# Designing a nanobody against a NinB family recombinase

The surface covered by this nanobody was a largely helical patch on a NinB family recombinase from Enterobacterales. It combined aliphatic and aromatic side chains with acidic and basic ones, and included a short loop.

Target sequence, possibly a single domain: MSMNKDGIRLHKSNFYAIGQQIQPMLESGDCYRLIIKPWKDKRSLSQNSLLWMWNSDVASAVNHHSESKLTEEDLHEFLKDMFCPAKPVTVLGETKMVKSTKLLDTEEMTFYLRRIEVWCAERGIKLRIPANSEYHSKGHDHV

Starting nanobody: QVQLQESGGGLVQPGGSLRLSCAASGTTISSSIMGWYRQAPGKERELVASILGGPFIAYAESVEGRFTISRDNVKNTLYLQMNSLKPEDTAMYYCRDFQTSSWGQGTQVTVSS

Predicted structure:
């Protein structure tokens, strides 16, 4: 029996089949370590990927209502100035405050994305939220 | 080359008003995100107000309701109307064009009794 190096997706629908794959290994009398972790779809959208999708969505909305030709990079800089917390960065003994989404942990990034979502909702800017996004682990039924 | 020139700063009493102007050349402000920043002594430069286009305007919480950003696309000039000024608003005020990452030289606003 061969095991996928990246693991096997475990779900109640395939539990019995997985058990049948393992059973021959156990008949030899050998012991094994079983590790079960929550499954993450490898096509799942990361917080960073969602952030860039939203930068694009905001740029498109603004460009549609104006003469502007903003890029997602322009919106990234703008939204950071508005909502990204500044963090101290020390280089060669000098400390300065930097707004960078690369410095945010998962909770801080979630909060940052929430602030963007609220700001957009107040202005009627529609943001894409894919069903498999880490931002929303359970989809909402939107008609 | 992009040039941004701020004007309209000065000394004003608390509760007073000022209107800042930022004349732009070498860029078309109607096609960019334009913003006003301020930097008080000993503090980091902070975004105060910005205009992205159409109804898309953003303000820092500390100035919302008191400051109004606008632009005149014919004159290619950005404005900041500052009302109900407080001593905490004392700072050097800068105009920024986000698309070109260009800054003006700043105009001083001082609110003092």
């Amino acid at each position: 029996m061969s095991m996928n190096k990246d693991g096997i997706r475990l779900h109640k629908s395939n539990f019995y089949a997985i058990g049948q794959q393992i059973q021959p290994m156990l008949e030899s009398g050998d012991c094994y370590r079983l590790i079960i972790k929550p499954w993450k779809d490898k096509r799942s959208l990361s917080q960073n990927s969602l952030l860039w999708m939203w930068n694009s969505d905001v740029a498109s909305a603004v460009n549609h209502h104006s003469e502007s030709k903003l890029t997602e990079e322009d919106l990234h800089e703008f939204l950071k100035d508005m909502f990204c917390p500044a963090k101290p960065v020390t280089v060669l003994g000098e400390t300065k405050m930097v707004k960078s989404t690369k410095l945010l942990d998962t909770e801080e990034m979630t909060f940052y994305l929430r602030r963007i979502e609220v700001w957009c909702a107040e202005r009627g800017i529609k943001l894409r939220i894919p069903a498999n996004s880490e931002y929303h682990s359970k989809g909402h039924d939107h008609v | 080359q992009v040039q941004l020139q701020e004007s309209g700063g000065g000394l004003v009493q608390p509760g007073g008003s000022l209107r800042l102007s930022c004349a732009a050349s070498g860029t078309t402000i109607s096609s960019s995100i334009m913003g006003w920043y301020r930097q008080a002594p000993g503090k980091e430069r902070e975004l105060v107000a910005s205009i992205l286009g159409g109804p898309f305007i953003a303000y820092a919480e500390s100035v919302e309701g008191r400051f109004t950003i606008s632009r005149d696309n014919v004159k290619n000039t950005l404005y900041l109307q500052m009302n109900s000024l407080k001593p905490e608003d004392t700072a050097m005020y800068y105009c920024r064009d986000f698309q070109t990452s260009s800054w003006g030289q700043g105009t001083q606003v001082t609110v003092s009794s």

Residues are numbered sequentially along each chain, without an antibody numbering scheme. All structures and binding effects were computed, and only experiments could confirm them. Each variant was built from the incumbent, the best design up to that point, and compared with it.

## 1. A58S and F98R

Together, A58S in CDR2 and F98R in CDR3 were predicted to weaken binding greatly. The binder's Ala58 had rested against the target's Phe78, Met82 and Trp119, and its Phe98 against Phe78. Both changes put polar groups beside a hydrophobic surface, a plausible cost, but the variant had no reliable pose and neither could be singled out.

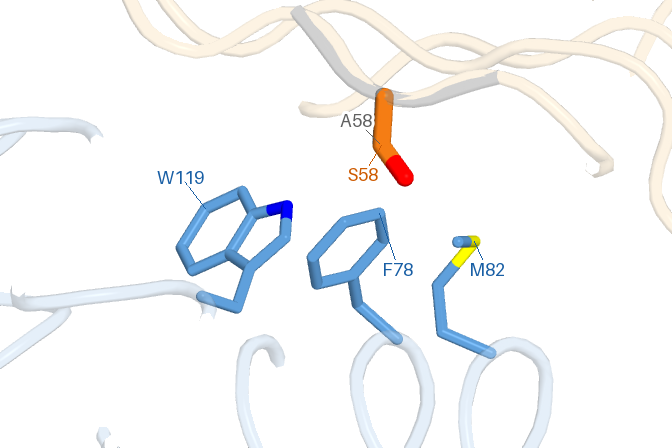
A58S, laid onto the earlier design's pose near target Phe78, Met82 and Trp119, with the old side chain gray, the new one orange and target residues blue. Only one of the repeated predictions is pictured each time, with dashes for its possible hydrogen bonds; the description keeps to bonds found in a majority of the models.

## 2. S32G and F56T

Computed binding went down sharply with S32G in CDR1 and F56T in CDR2. The binder's Ser32 had only grazed the target's Leu70, whereas Phe56 had lain against the target's Ala61, Val62, His65, Arg123 and Ile125. Losing that broad ring seemed the likelier cause, although no dependable pose emerged to check this.

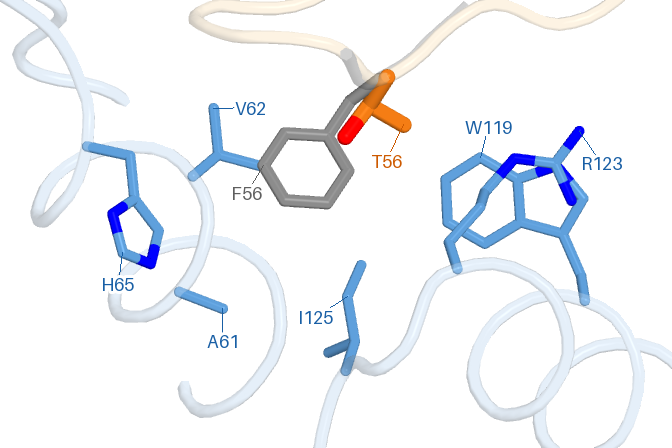
F56T with target Ala61, Val62, His65, Trp119, Arg123 and Ile125.

## 3. G53P and Y59D

The CDR2 changes G53P and Y59D ranked far better and produced a new incumbent. The binder's Gly53 had merely brushed the target's Val62 and Ser66, but Pro53 nestled against Val62, Ser68 and Leu70. Binder position 59 hardly reached the target's Met82 as either Tyr or Asp, and Ser30 lost its hydrogen bond to the target's Glu67. Proline adds nonpolar surface and restrains the backbone, making it the more plausible contributor, though the changes were not separated.

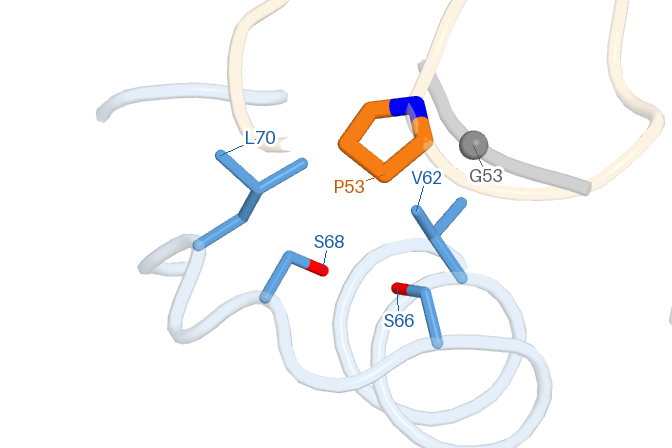
G53P with target Val62, Ser66, Ser68 and Leu70.

## 4. I33V and P55K

The calculation disfavored I33V in CDR1 combined with P55K in CDR2. The shorter Val33 kept the target's Leu70 and Phe78 but no longer reached Asp74. The binder's Pro55 had leaned on the target's His65, while Lys55 found no stable partner. New packing between the binder's Gln99 and the target's Asp74 apparently did not make up for these losses.

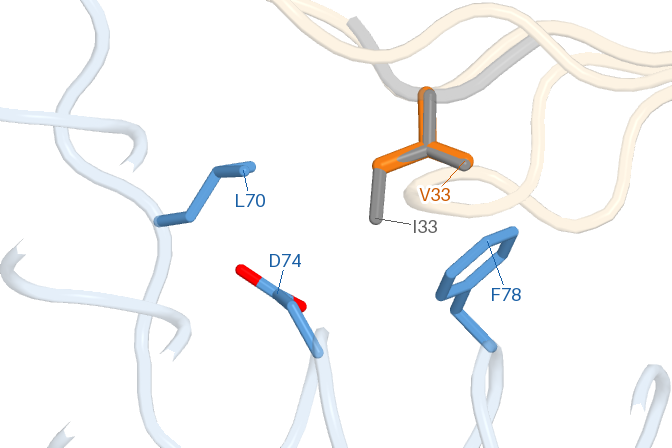
I33V with target Leu70, Asp74 and Phe78.

## 5. I33L and S50R

Pairing I33L with the CDR2 change S50R ranked far worse. The binder's Ile33 and Ser50 had both touched the target's Phe78, with Ile33 also covering Leu70 and Asp74. Leucine branches differently from isoleucine, and arginine is much larger than serine and charged. Either might have disturbed the fit, but the model gave no trustworthy pose.

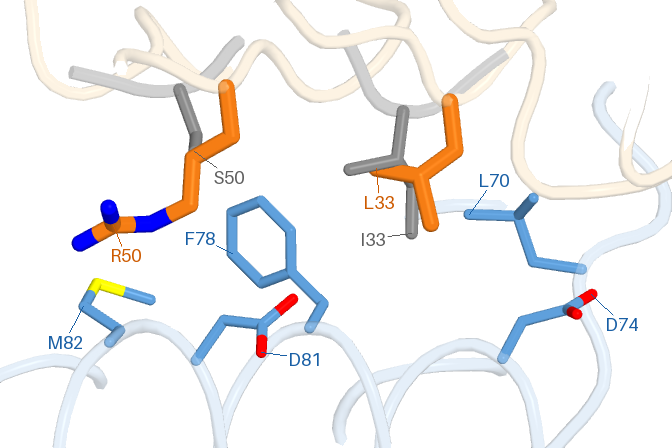
I33L and S50R with target Leu70, Asp74, Phe78, Asp81 and Met82.

## 6. P53L

P53L alone was predicted to weaken binding severely. The binder's Pro53 had fitted against the target's Val62, Ser68 and Leu70, and with leucine the complex could not be modelled convincingly. Since leucine is also nonpolar, the result suggested that proline's compact shape or backbone restraint mattered more than hydrophobicity alone.

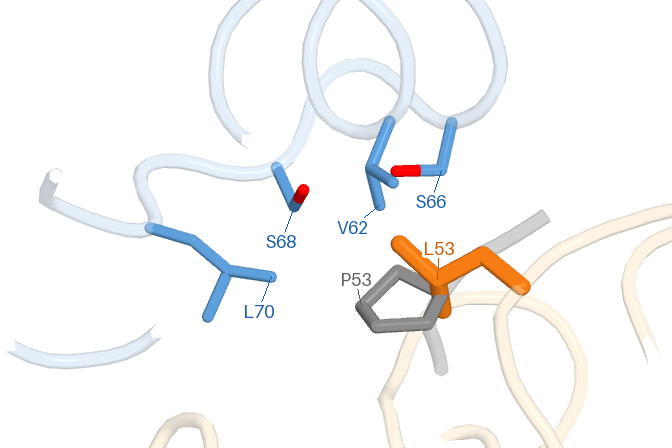
P53L with target Val62, Ser66, Ser68 and Leu70.

## 7. P53N and P55S

With P53N and P55S, computed binding fell steeply. These CDR2 prolines had supplied packing on the target's Val62, Ser68 and Leu70 from position 53, and on His65 from position 55. Polar, more flexible replacements may have loosened the loop, but without a credible pose their separate effects stayed unknown.

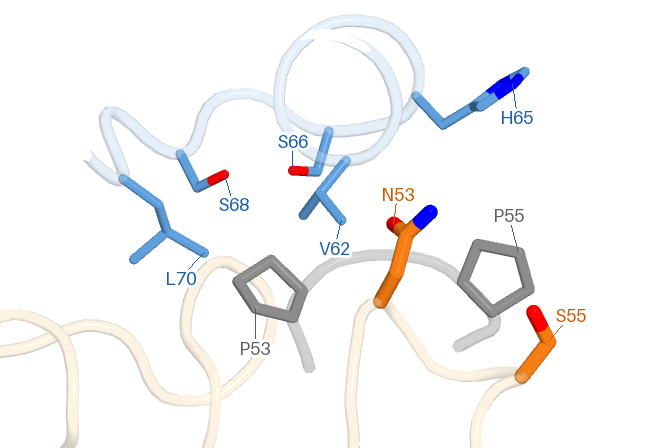
P53N and P55S with target Val62, His65, Ser66, Ser68 and Leu70.

## 8. S50D

S50D ranked worse than the incumbent. The binder's Asp50 still touched the target's Phe78 and added a salt bridge to Arg123. However, the binder's Ile57 lost its backbone hydrogen bond to that arginine, Leu52 left the target's Phe78, and Ala58 left Met82. The new charge pair apparently cost more in neighboring contacts than it returned.

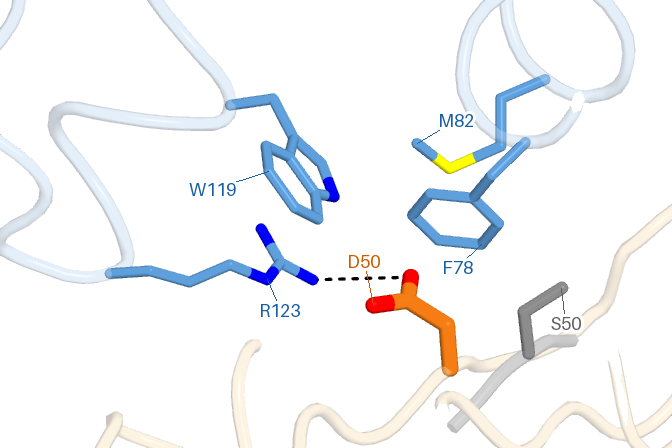
S50D with target Phe78, Met82, Trp119 and Arg123.

## 9. P53S

The calculation strongly disfavored P53S. The binder's Ser53 made a hydrogen bond to the target's Ser68 in place of proline's packing on Val62, Ser68 and Leu70. A salt bridge also appeared between the binder's Glu61 and the target's Arg115. With both a larger nonpolar residue and a small polar one faring poorly, the site seemed to suit proline's ring specifically.

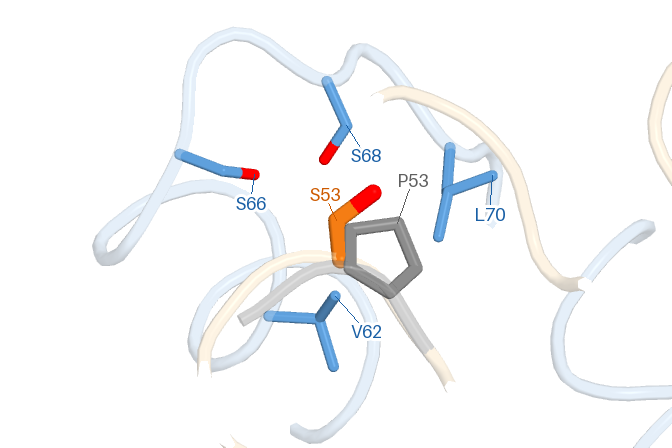
P53S with target Val62, Ser66, Ser68 and Leu70.

## 10. I33V

On its own, I33V lowered computed binding. As in variant 4, the binder's Val33 retained the target's Leu70 and Phe78 and lost Asp74. This change was therefore unfavorable even without P55K, probably because isoleucine's extra carbon supplied useful reach.

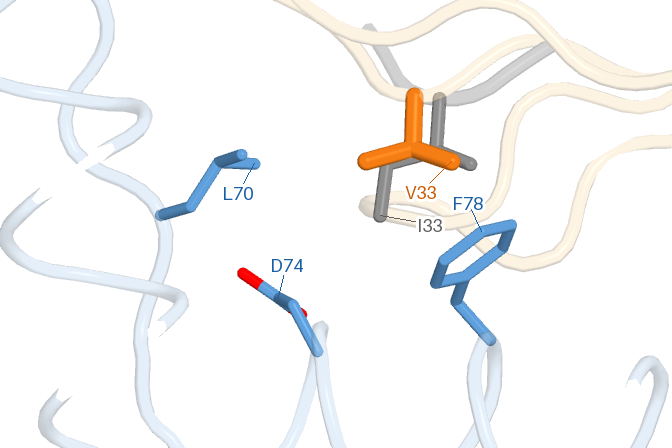
I33V with target Leu70, Asp74 and Phe78.

## 11. F98K

F98K was predicted to strengthen binding, and this variant became the incumbent. The binder's Phe98 had lain against the target's Phe78 and Asp81. Lys98 instead formed a salt bridge with Asp81, while the binder's Arg96 lost its own. Elsewhere, the binder's Leu52 gained the target's Leu75, Phe56 gained Trp119, and Glu61 paired with Arg115.

A flexible positive side chain plausibly suited this acidic spot. Arginine had fared badly here in variant 1, but alongside A58S and in an earlier design, so that was no clean test of charge.

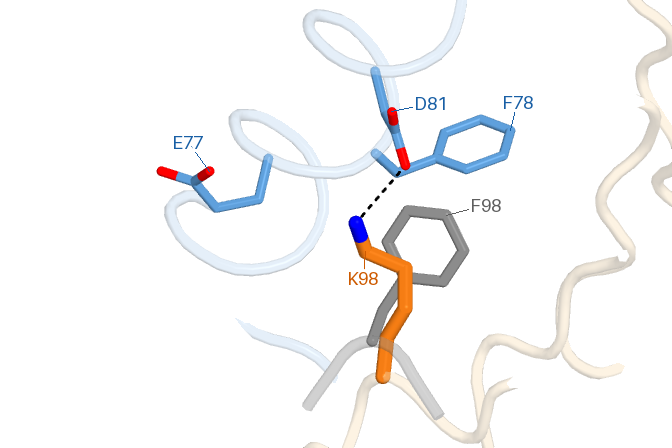
F98K with target Glu77, Phe78 and Asp81.

## 12. I57A

Computed binding went up with I57A in CDR2, which was carried forward. Binder position 57 made backbone hydrogen bonds to the target's Trp119 and Arg123 both before and after. The backbones of the binder's Pro53 and Gly54 now also bonded to the target's Ser66, while framework residues Tyr37 and Glu44 lost contact with the target's Asp81 and Met97, respectively. The smaller side chain may have let CDR2 settle differently, since its own contacts did not explain the gain.

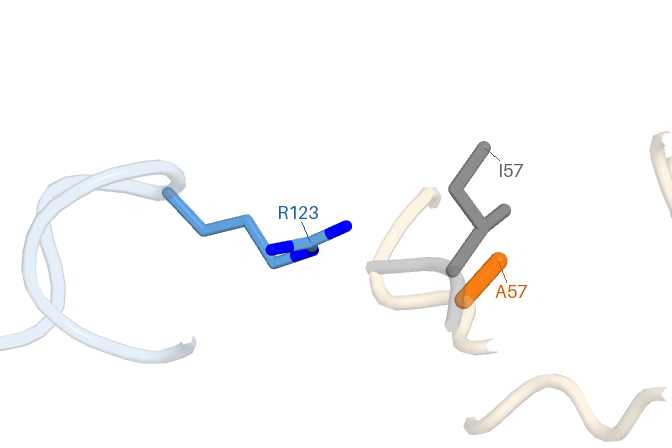
I57A with target Arg123.

## 13. F56L

F56L ranked far worse. The binder's Leu56 kept the target's Val62, His65 and Ile125 and touched Ala61, but lost Trp119. The backbone hydrogen bonds from binder positions 53 and 54 to the target's Ser66, and from 57 to Trp119, also disappeared. The binder's Leu52 reached Trp119 and Ser31 reached the target's Ser68, to little avail. The flat aromatic ring probably both filled this site and positioned the loop.

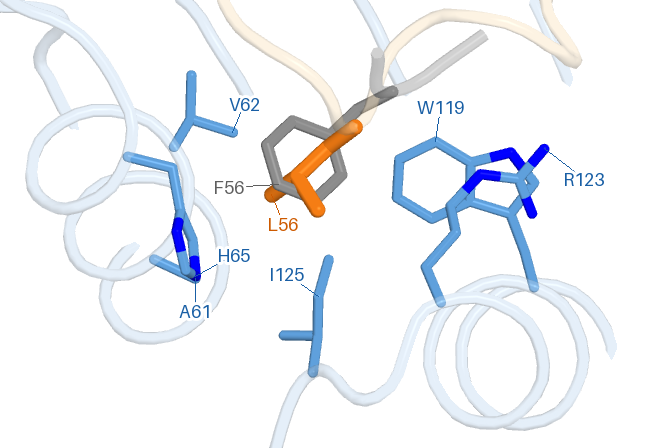
F56L with target Ala61, Val62, His65, Trp119, Arg123 and Ile125.

## 14. I33T and A58P

A large drop in computed binding followed I33T and A58P. The binder's Thr33 touched the target's Phe78 instead of Leu70 and Asp74. Pro58 made a backbone hydrogen bond to the target's Arg123 but gave up alanine's packing on Met82 and Trp119. The framework contacts lost in variant 12 returned, while CDR2 lost its hold on the target's Leu75 and Ser66. This suggested a shifted binder, for which either change could have been responsible.

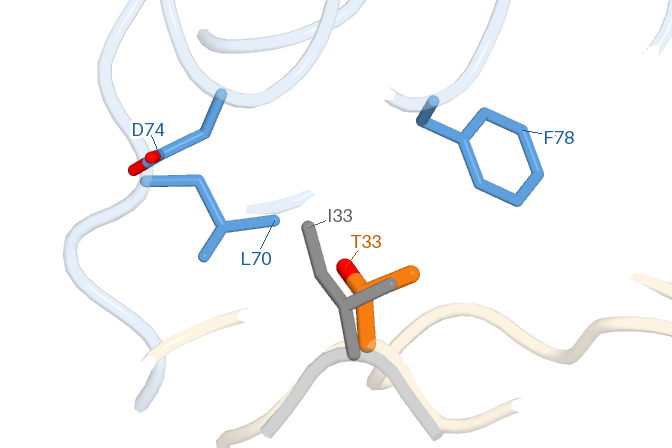
I33T with target Leu70, Asp74 and Phe78.

## 15. L52M and P55G

The CDR2 pair L52M and P55G was heavily disfavored by the calculation. The binder's Met52 preserved leucine's contacts with the target's Leu75 and Phe78 but missed Val62, and Gly55 lacked proline's contact with His65. The binder's Pro53 also left Val62, and the backbone bonds to the target's Ser66 vanished. Both replacements are more flexible, so either may have relaxed the loop.

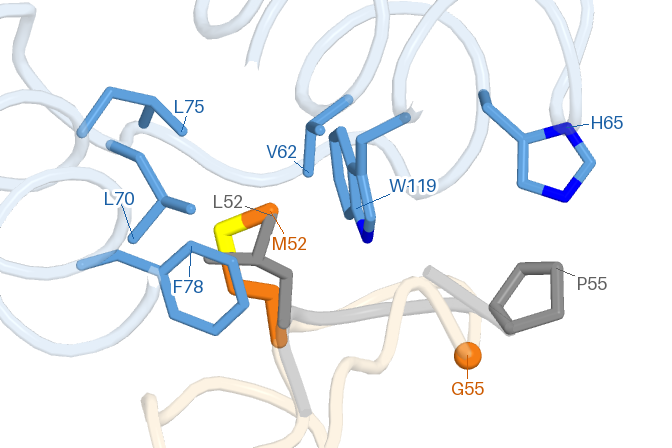
L52M and P55G with target Val62, His65, Leu70, Leu75, Phe78 and Trp119.

## 16. K98Y

K98Y was predicted to weaken binding. The binder's Tyr98 packed against the target's Asp81 and hydrogen bonded to it, but could not replace lysine's salt bridge. The binder's Tyr37 regained its hydrogen bond to Asp81, and Glu44 again touched the target's Met97. Lysine had now outranked both phenylalanine and tyrosine, consistent with a benefit from charge pairing here.

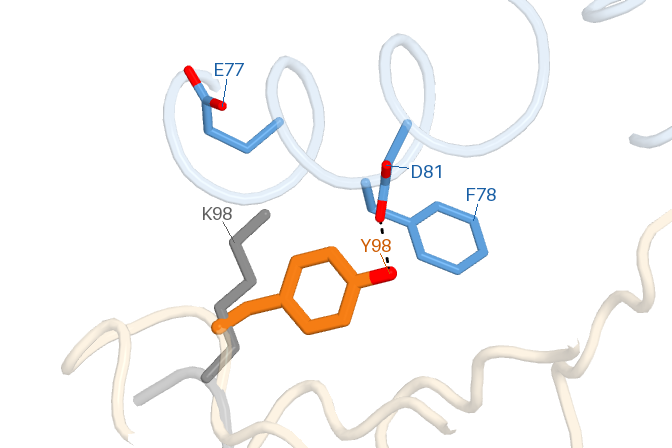
K98Y with target Glu77, Phe78 and Asp81.

## 17. P55T and F56G

Combining P55T with F56G sent computed binding far down. Neither new residue held a lasting contact, whereas the binder's Pro55 had touched the target's His65 and Phe56 had covered Val62, His65, Trp119 and Ile125. The binder's Leu47 also lost the target's Met82, Leu52 lost Val62, and Pro53 lost Ser66. New contacts from Leu52 to the target's Trp119 and from Gln99 to Asp74 seemed poor compensation, though the loss could not be divided between the changes.

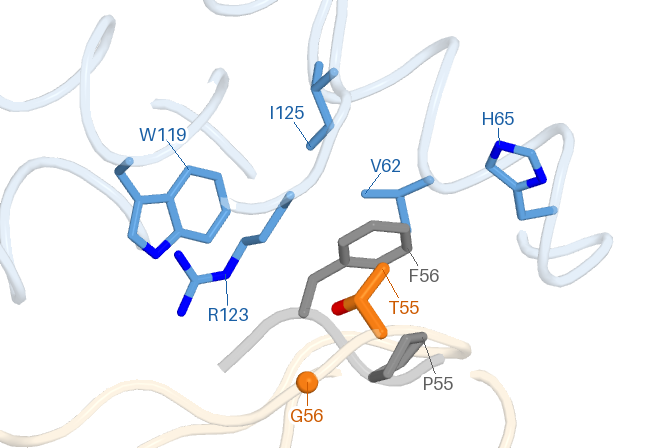
F56G and P55T with target Val62, His65, Trp119, Arg123 and Ile125.

## 18. S50V

S50V ranked far worse. The binder's Val50 kept serine's contact with the target's Phe78 and added Met82, so the contacts did not explain the result. Because aspartate had also been disfavored, this position may have tolerated neither added bulk nor charge.

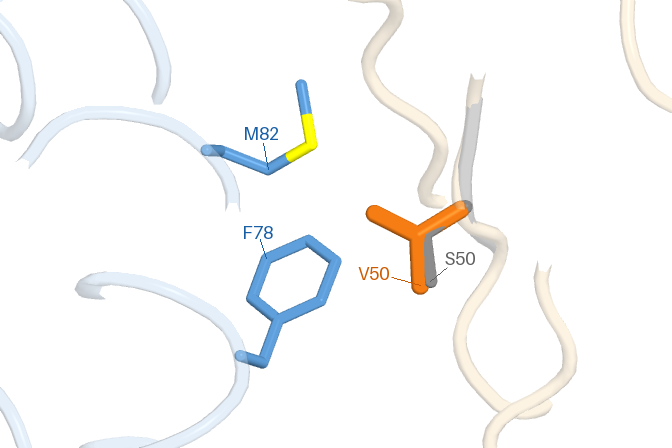
S50V with target Phe78 and Met82.

## What this target wants from a binder

The best design was variant 12, carrying G53P, Y59D, F98K and I57A. It ranked far better than the starting nanobody, and its interface was predicted with confidence.

Final nanobody: QVQLQESGGGLVQPGGSLRLSCAASGTTISSSIMGWYRQAPGKERELVASILPGPFAADAESVEGRFTISRDNVKNTLYLQMNSLKPEDTAMYYCRDKQTSSWGQGTQVTVSS

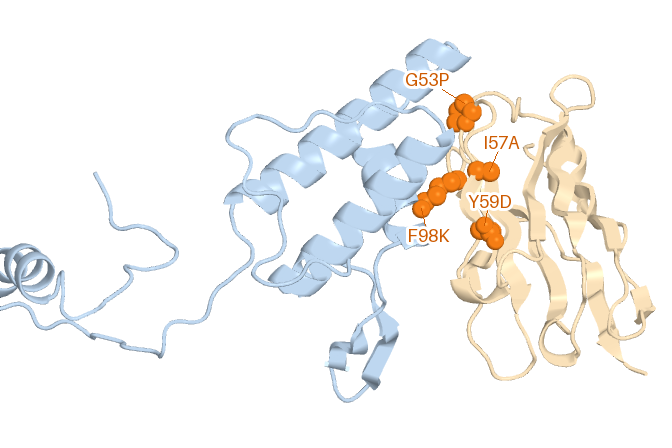
The whole final complex, with the target pale blue, the binder pale orange and side chains that differ from the start as orange spheres.

The predictions favored an interface carried mainly by CDR2. The clearest preferences were for a compact proline at binder position 53, against the target's Val62, Ser68 and Leu70, and an aromatic phenylalanine at 56, against Val62, His65, Trp119 and Ile125. Small residues were favored at binder positions 50 and 57: serine beside the target's Phe78, and alanine where the backbone bonded to Trp119 and Arg123. The binder's Leu52, Pro55 and Ala58 added nonpolar packing, but were changed only in pairs, so their individual importance remained uncertain, as did that of Asp59.

Outside CDR2, the calculation favored isoleucine at binder position 33, reaching the target's Leu70 and Asp74, and lysine at 98, pairing with Asp81. In the framework, the binder's Leu47 lay against the target's Asp81 and Met82, and Glu61 paired with Arg115.

The predictions argued against replacing the binder's Pro53, shrinking Phe56 or Ile33, adding bulk or charge at 50, and trading Lys98 for an aromatic residue. They also warned against judging a change by one new contact, since an added salt bridge or hydrogen bond did not raise computed binding when CDR2 lost its close fit.